Client: How does a binder grip a site where exposed aromatic and aliphatic side chains lie among charged ones? My target is the DNA polymerase beta domain protein region protein from Desulfurobacteriaceae, possibly just one domain of it.

Target sequence: MKGADVVRLLREKKDYLRREFGVKELLLFGSFARGDEGEESDVDLVVEFFPEYETFRNYMALKGYLEELLGRPLDLLVKGGIKRHFLTEIEKEALNV

Starting minibinder, 90 residues: MFEKIIEILKELFELYENPEYFEEVKRKFRANKKDLKEFGEENGLEELFREFFEELEKLIEKESLNEKEASQKQMIIELFERDIEEAMSQ

Co-folded model of the target and the binder:
Amino acid sequence: MKGADVVRLLREKKDYLRREFGVKELLLFGSFARGDEGEESDVDLVVEFFPEYETFRNYMALKGYLEELLGRPLDLLVKGGIKRHFLTEIEKEALNV
Amino acid sequence: MFEKIIEILKELFELYENPEYFEEVKRKFRANKKDLKEFGEENGLEELFREFFEELEKLIEKESLNEKEASQKQMIIELFERDIEEAMSQ
Repeated sequence: MKGADVVRLLREKKDYLRREFGVKELLLFGSFARGDEGEESDVDLVVEFFPEYETFRNYMALKGYLEELLGRPLDLLVKGGIKRHFLTEIEKEALNV
Repeated sequence: MFEKIIEILKELFELYENPEYFEEVKRKFRANKKDLKEFGEENGLEELFREFFEELEKLIEKESLNEKEASQKQMIIELFERDIEEAMSQ
């Protein structure tokens, strides 16, 4: 699975993710965004939820759904919990989904 | 009990930024794990607490956290606090 495949799958589910999990924005970063992923690379995502959906229960539900969809382990970060300097680095390479 | 749980969680979060305290953080977490579990069971939050502890344990057993892992730990604690606050406001 390549970064382009990840982006395509996530875009196909965009309306579902918004309705069911309150996903306002979703960014792909890391090796899959750079195109240098290996066999064991995790998929790295940053999510922004609508405020009412920003809970641990919803975060875990989204993580589980996406891991099943992608068939790979997922590192899922919530935008509001990322320190500014790290978010800046992520945004330099991120692909908007 | 809510305040005790939140204090423990905030302490765990703050101490990750001080690696010389990692062993103390681990000891405090283990010492309070049973009380935290019982709180969850008594308040109908058992599954939420189980999932939270599984995720948190993956991070607190490490000797150090990179920036991604540090962000995950902080986020997990903050989100969990919101769920608890919502549940206790019922």

Consultant: It has to cover the greasy surface while leaving polar groups with partners or water. All structures and binding effects here are computed, not measured.

Binder helices 3 and 4 form the starting interface. Their L48, F52, I76, L79 and F80 gather around target F56, while binder M75 lies against target Y59, L77 and V78. Binder K68 forms salt bridges with target D44 and D75.

Client: Would you expect the binder changes M75I and D83Q together to destabilise the complex?

Consultant: No, its stability likely stays about the same. On helix 4, isoleucine 75 keeps target V78 but loses Y59 and L77. Glutamine 83 preserves the aspartate's hydrogen bonds to the backbone of target F56 and R57, while its packing shifts from T55 and F56 to R57. The changes could be neutral or could offset each other. The start remains the best design so far.

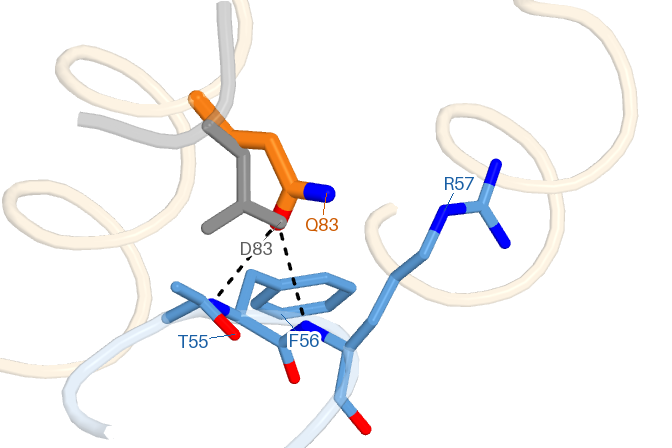
D83Q with target T55, F56 and R57, showing the old side chain in gray, the new in orange and target residues in blue. Dashes in these pictures mark polar contacts in a single prediction; the text goes by what most predictions agree on, which may be fewer bonds.

Client: Does L48F leave binding intact?

Consultant: No, it is predicted to impair binding. Both side chains at this helix 3 position touch target F56 and R57, so the contacts don't explain the loss. The larger, rigid ring may fit less comfortably.

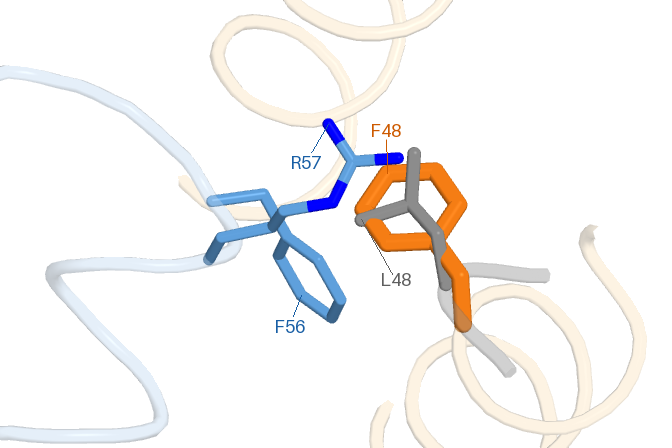
L48F beside target F56 and R57.

Client: What is the impact of L48K on binding strength?

Consultant: Predicted strength decreases. Leucine rests against target F56 and R57, whereas this candidate cannot be placed reliably. Lysine plausibly suits neither the hydrophobic ring nor the positive arginine.

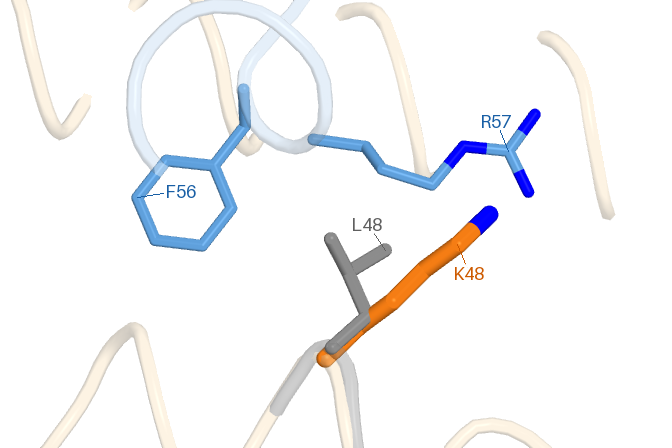
L48K beside target F56 and R57.

Client: Is binding preserved with L48F and D83Q together?

Consultant: No, predicted binding is greatly reduced. No dependable arrangement emerges, so I can't say what becomes of the original contacts around target F56 and R57. Phenylalanine is a suspect, since it also hurts alone. We stay with the start.

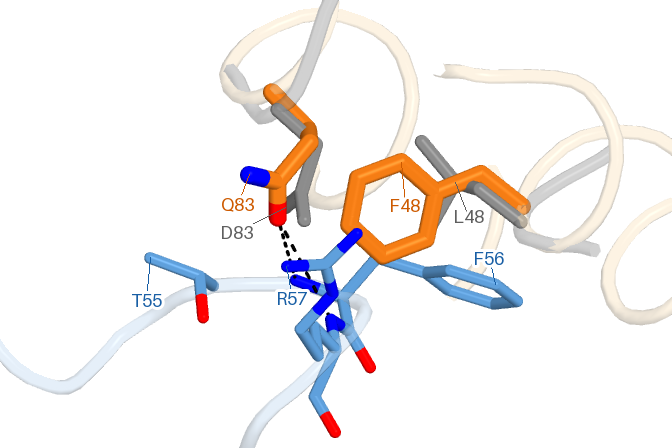
D83Q and L48F with target T55, F56 and R57.

Client: Does pairing D83Q with A87I favour or disfavour binding?

Consultant: It favours binding in the predictions. Glutamine 83 retains the hydrogen bonds to the target's F56 and R57 backbone and lies against both residues, giving up T55. Further along helix 4, isoleucine 87 just grazes target R57, where alanine has no steady contact.

Elsewhere, binder E51 reaches target M60 and binder E55 forms a salt bridge with target K63, although binder K58 also nears that positive charge. Binder I76 and R82 lose packing against target F56 and E54, respectively. Neither change can take sole credit, and both carry forward in the best design so far.

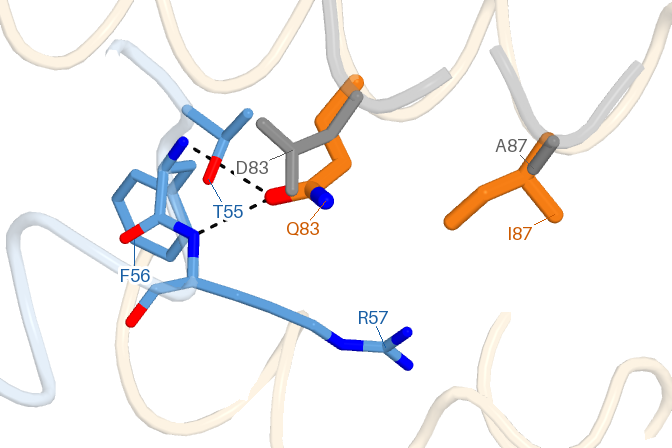
D83Q and A87I with target T55, F56 and R57.

Client: Would you expect Q83Y to destabilise that complex?

Consultant: Yes, it is likely destabilised severely. Glutamine's slim amide hydrogen-bonds to the target backbone at F56 and R57, and a bulky ring probably can't do likewise. With no trustworthy placement for this candidate, that remains an inference.

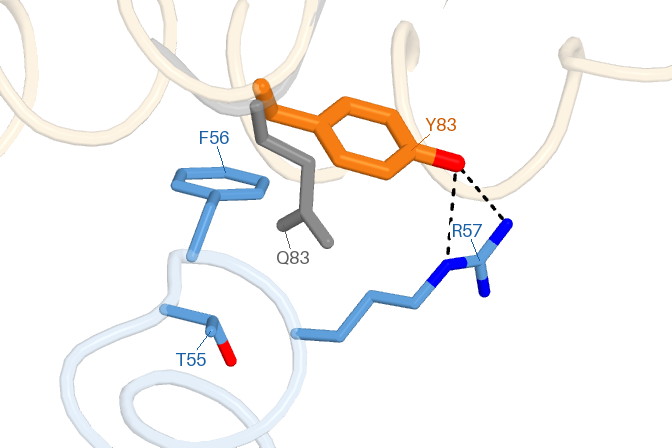
Q83Y with target T55, F56 and R57.

Client: Does Q72R leave binding intact?

Consultant: Yes, predicted binding is essentially untouched. On helix 4, a hydrogen bond to target D75 becomes a salt bridge, and contact with target L77 persists, though binder K68 loses its own. The charge pair may only repay the cost of shedding water. Glutamine stays.

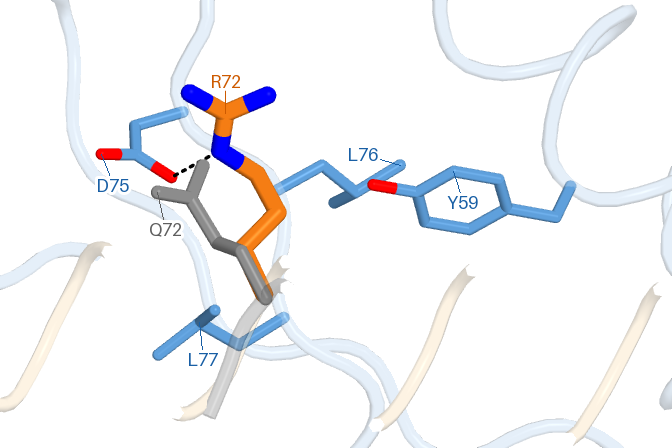
Q72R with target Y59, D75, L76 and L77.

Client: How does S71Q affect binding strength?

Consultant: Predicted strength increases greatly. The short serine on helix 4 only brushes target L77, G81 and F86. Glutamine settles against target I82, K83 and F86 and hydrogen-bonds to the K83 backbone. Its length appears to bridge a gap, adding both packing and a polar anchor, even as binder K68 loses target L77. S71Q joins D83Q and A87I in the best design so far.

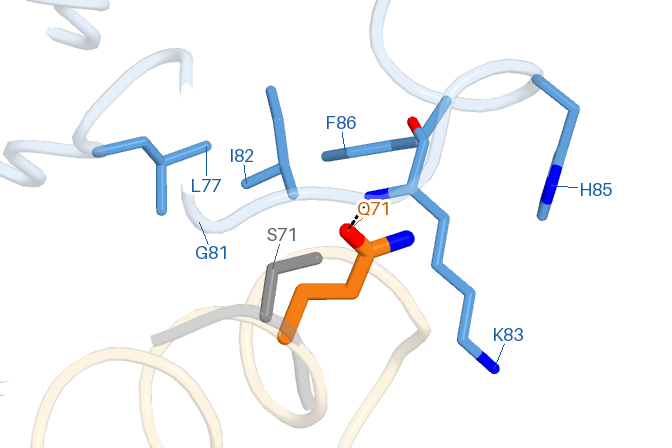
S71Q with target L77, G81, I82, K83, H85 and F86.

Client: Is binding preserved on adding L48F and Q72I?

Consultant: No, it is predicted to fall sharply. Position 48 still meets target F56 and R57, position 72 still meets target D75 and L77, and binder I76 gains packing against target F56 and Y59. These contacts don't account for the decline.

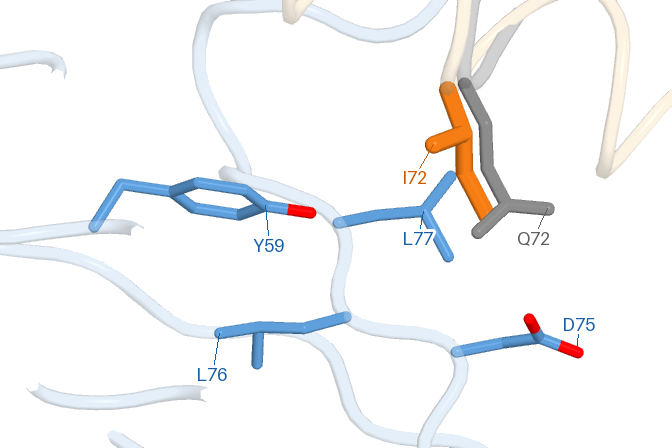
Q72I with target Y59, D75, L76 and L77.

Client: Comment on whether M75I with I76V favours binding.

Consultant: The pair is predicted to disfavour it. Isoleucine 75 holds target L77, V78 and G81 but loses Y59. Next door, valine 76 rests against target Y59, where isoleucine only skims F56 and Y59, and binder Q72 loses target D75. The valine's contact apparently doesn't compensate, though this candidate can't separate the changes.

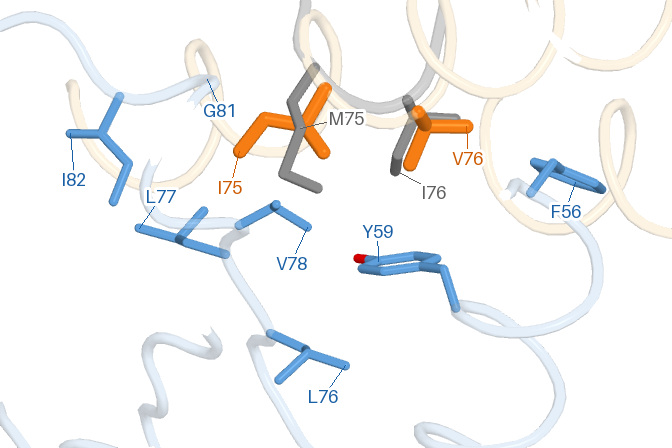
M75I and I76V with target residues including F56, Y59, L77, V78 and G81.

Client: Would you expect F52L to destabilise the complex?

Consultant: Yes, it is likely destabilised a great deal. Either residue on helix 3 touches target F56, but leucine probably can't replace the broad contact between aromatic rings. Binder Q72 trades packing against target D75 for a hydrogen bond to target Y59, which binder I76 also meets, without rescuing the candidate.

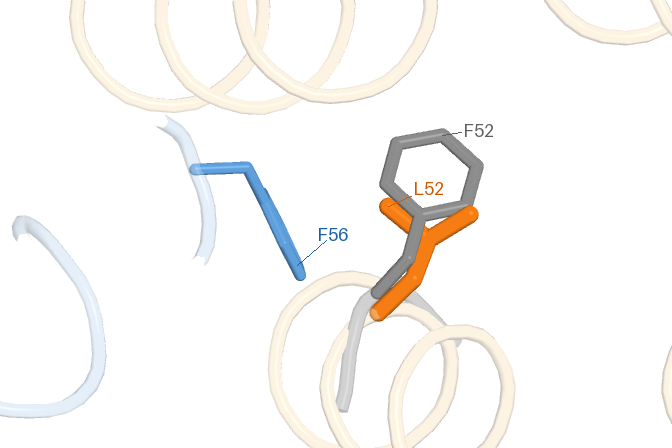
F52L beside target F56.

Client: Does M75I alone leave binding intact?

Consultant: No, it impairs modelled binding. Target L77, V78 and G81 stay in contact, but Y59 is lost again, as is binder Q72's contact with target D75. Binder I76 picks up target Y59, yet methionine's long, unbranched chain seems better at spanning this patch.

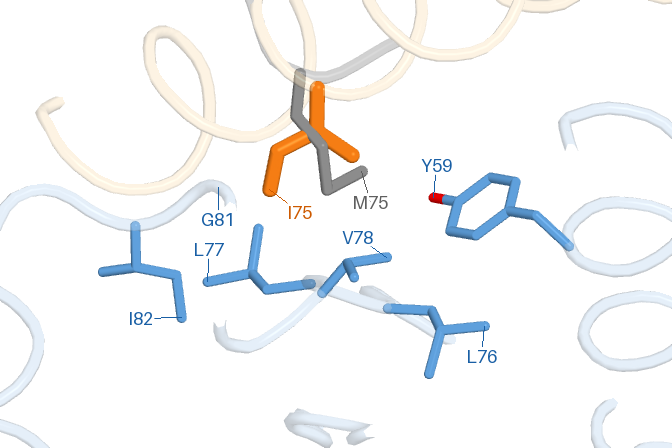
M75I with target residues including Y59, L77, V78 and G81.

Client: What does Q72I alone do to binding strength?

Consultant: Predicted strength is about the same. Isoleucine touches target D75 and L77 just as glutamine does, so the amide seems dispensable. That points toward L48F as the trouble in their earlier pairing. The best design so far keeps glutamine.

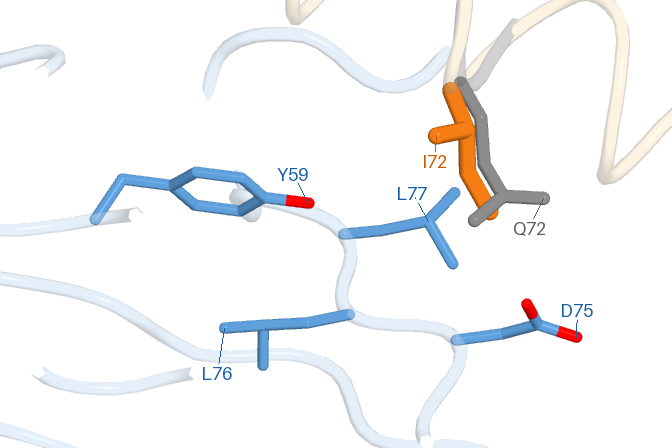
Q72I with target Y59, D75, L76 and L77.

Client: Is binding preserved with L48F and I76V?

Consultant: No, expected binding is much reduced. Phenylalanine keeps leucine's target partners, F56 and R57, while valine 76 turns glancing contacts with target F56 and Y59 into packing. Nothing there explains the loss, though L48F is again suspect.

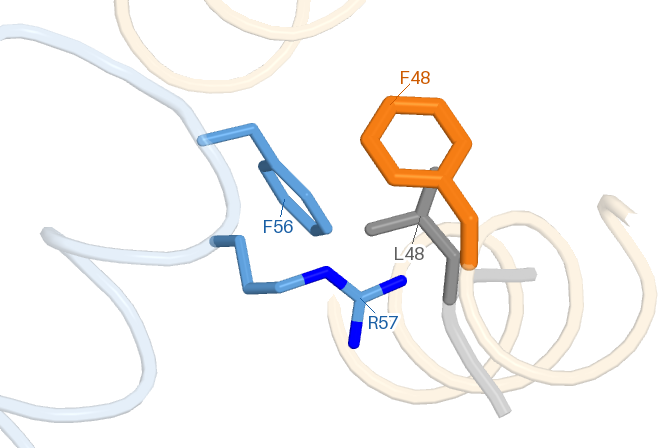
L48F beside target F56 and R57.

Client: Does L48F by itself favour or disfavour binding in the best design so far?

Consultant: It strongly disfavours predicted binding. Its target neighbours remain F56 and R57. Binder E51 gains a salt bridge to target R57, binder K68 packs against target D44, and binder Q72 exchanges target D75 for a hydrogen bond to Y59. Despite those gains, L48F suffices for a large loss, perhaps by crowding the cluster around target F56.

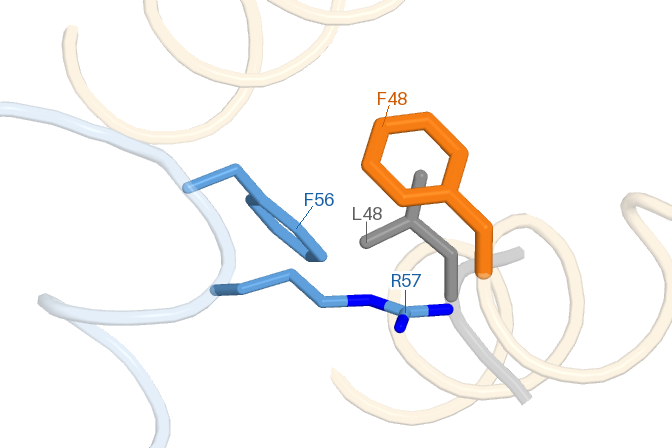
L48F with target F56 and R57.

Client: Would you expect L79I to destabilise the complex?

Consultant: Yes, it is likely destabilised. Leucine on helix 4 touches both target F56 and Y59, whereas isoleucine keeps only F56, and binder Q72 loses target D75. The isomers are equal in size, so branching nearer the backbone probably spoils the fit.

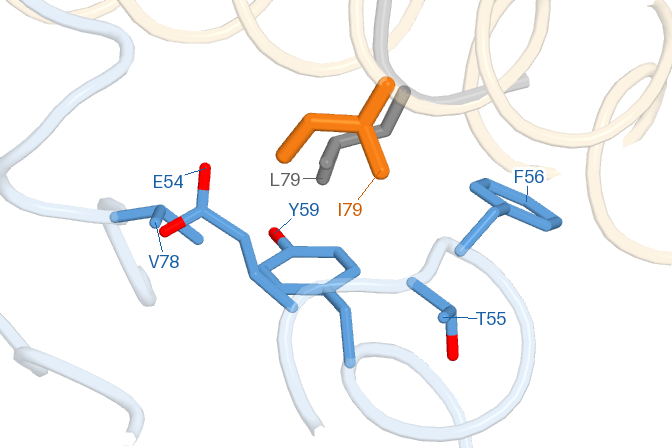
L79I with target E54, T55, F56, Y59 and V78.

Client: With Q71 now in the binder, does Q72R leave binding intact?

Consultant: No, here it is predicted to impair binding. Arginine replaces packing against target D75 with a salt bridge and keeps L77, while binder I76 gains target Y59. The contacts don't explain why a previously neutral change now hurts, but in neither setting does arginine help.

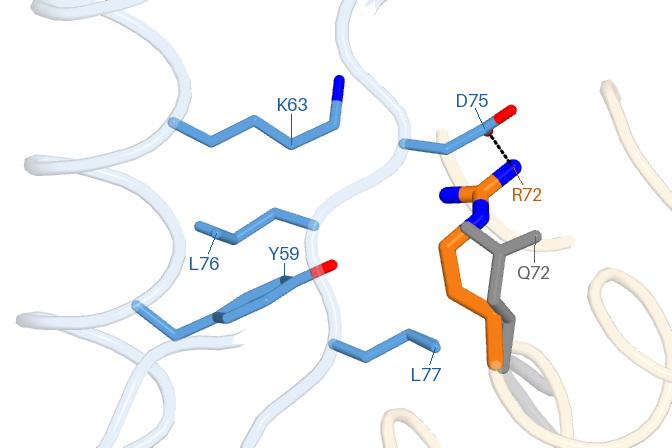
Q72R with target Y59, K63, D75, L76 and L77.

Client: Which design is best overall?

Consultant: The one carrying S71Q, D83Q and A87I, which is predicted to bind far better than the start, with a confidently modelled interface.

Final sequence: MFEKIIEILKELFELYENPEYFEEVKRKFRANKKDLKEFGEENGLEELFREFFEELEKLIEKESLNEKEAQQKQMIIELFERQIEEIMSQ

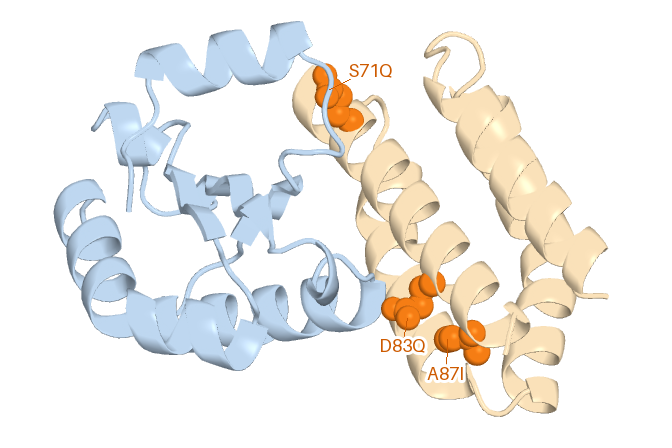
The final complex, with the target pale blue, the binder pale orange and the side chains changed by S71Q, D83Q and A87I as orange spheres.

Client: So what does this target want from a binder?

Consultant: The predictions favour a closely fitted hydrophobic cluster around target F56 and Y59, with leucine at binder positions 48 and 79, phenylalanine at 52 and methionine at 75. On either side, they favour glutamines that hydrogen-bond to the target backbone. Binder Q71 gives the clearest gain, while Q83 shows a benefit only alongside I87. Binder F80 and the salt bridges from binder E55, K68 and R82 also belong to the interface, though no candidate varies them.

Binder position 72 accepts glutamine or isoleucine, but arginine is neutral at best. The predictions argue against phenylalanine or lysine at 48, leucine at 52, isoleucine at 75 or 79, and tyrosine at 83. Shape and reach appear to matter more here than added bulk or charge.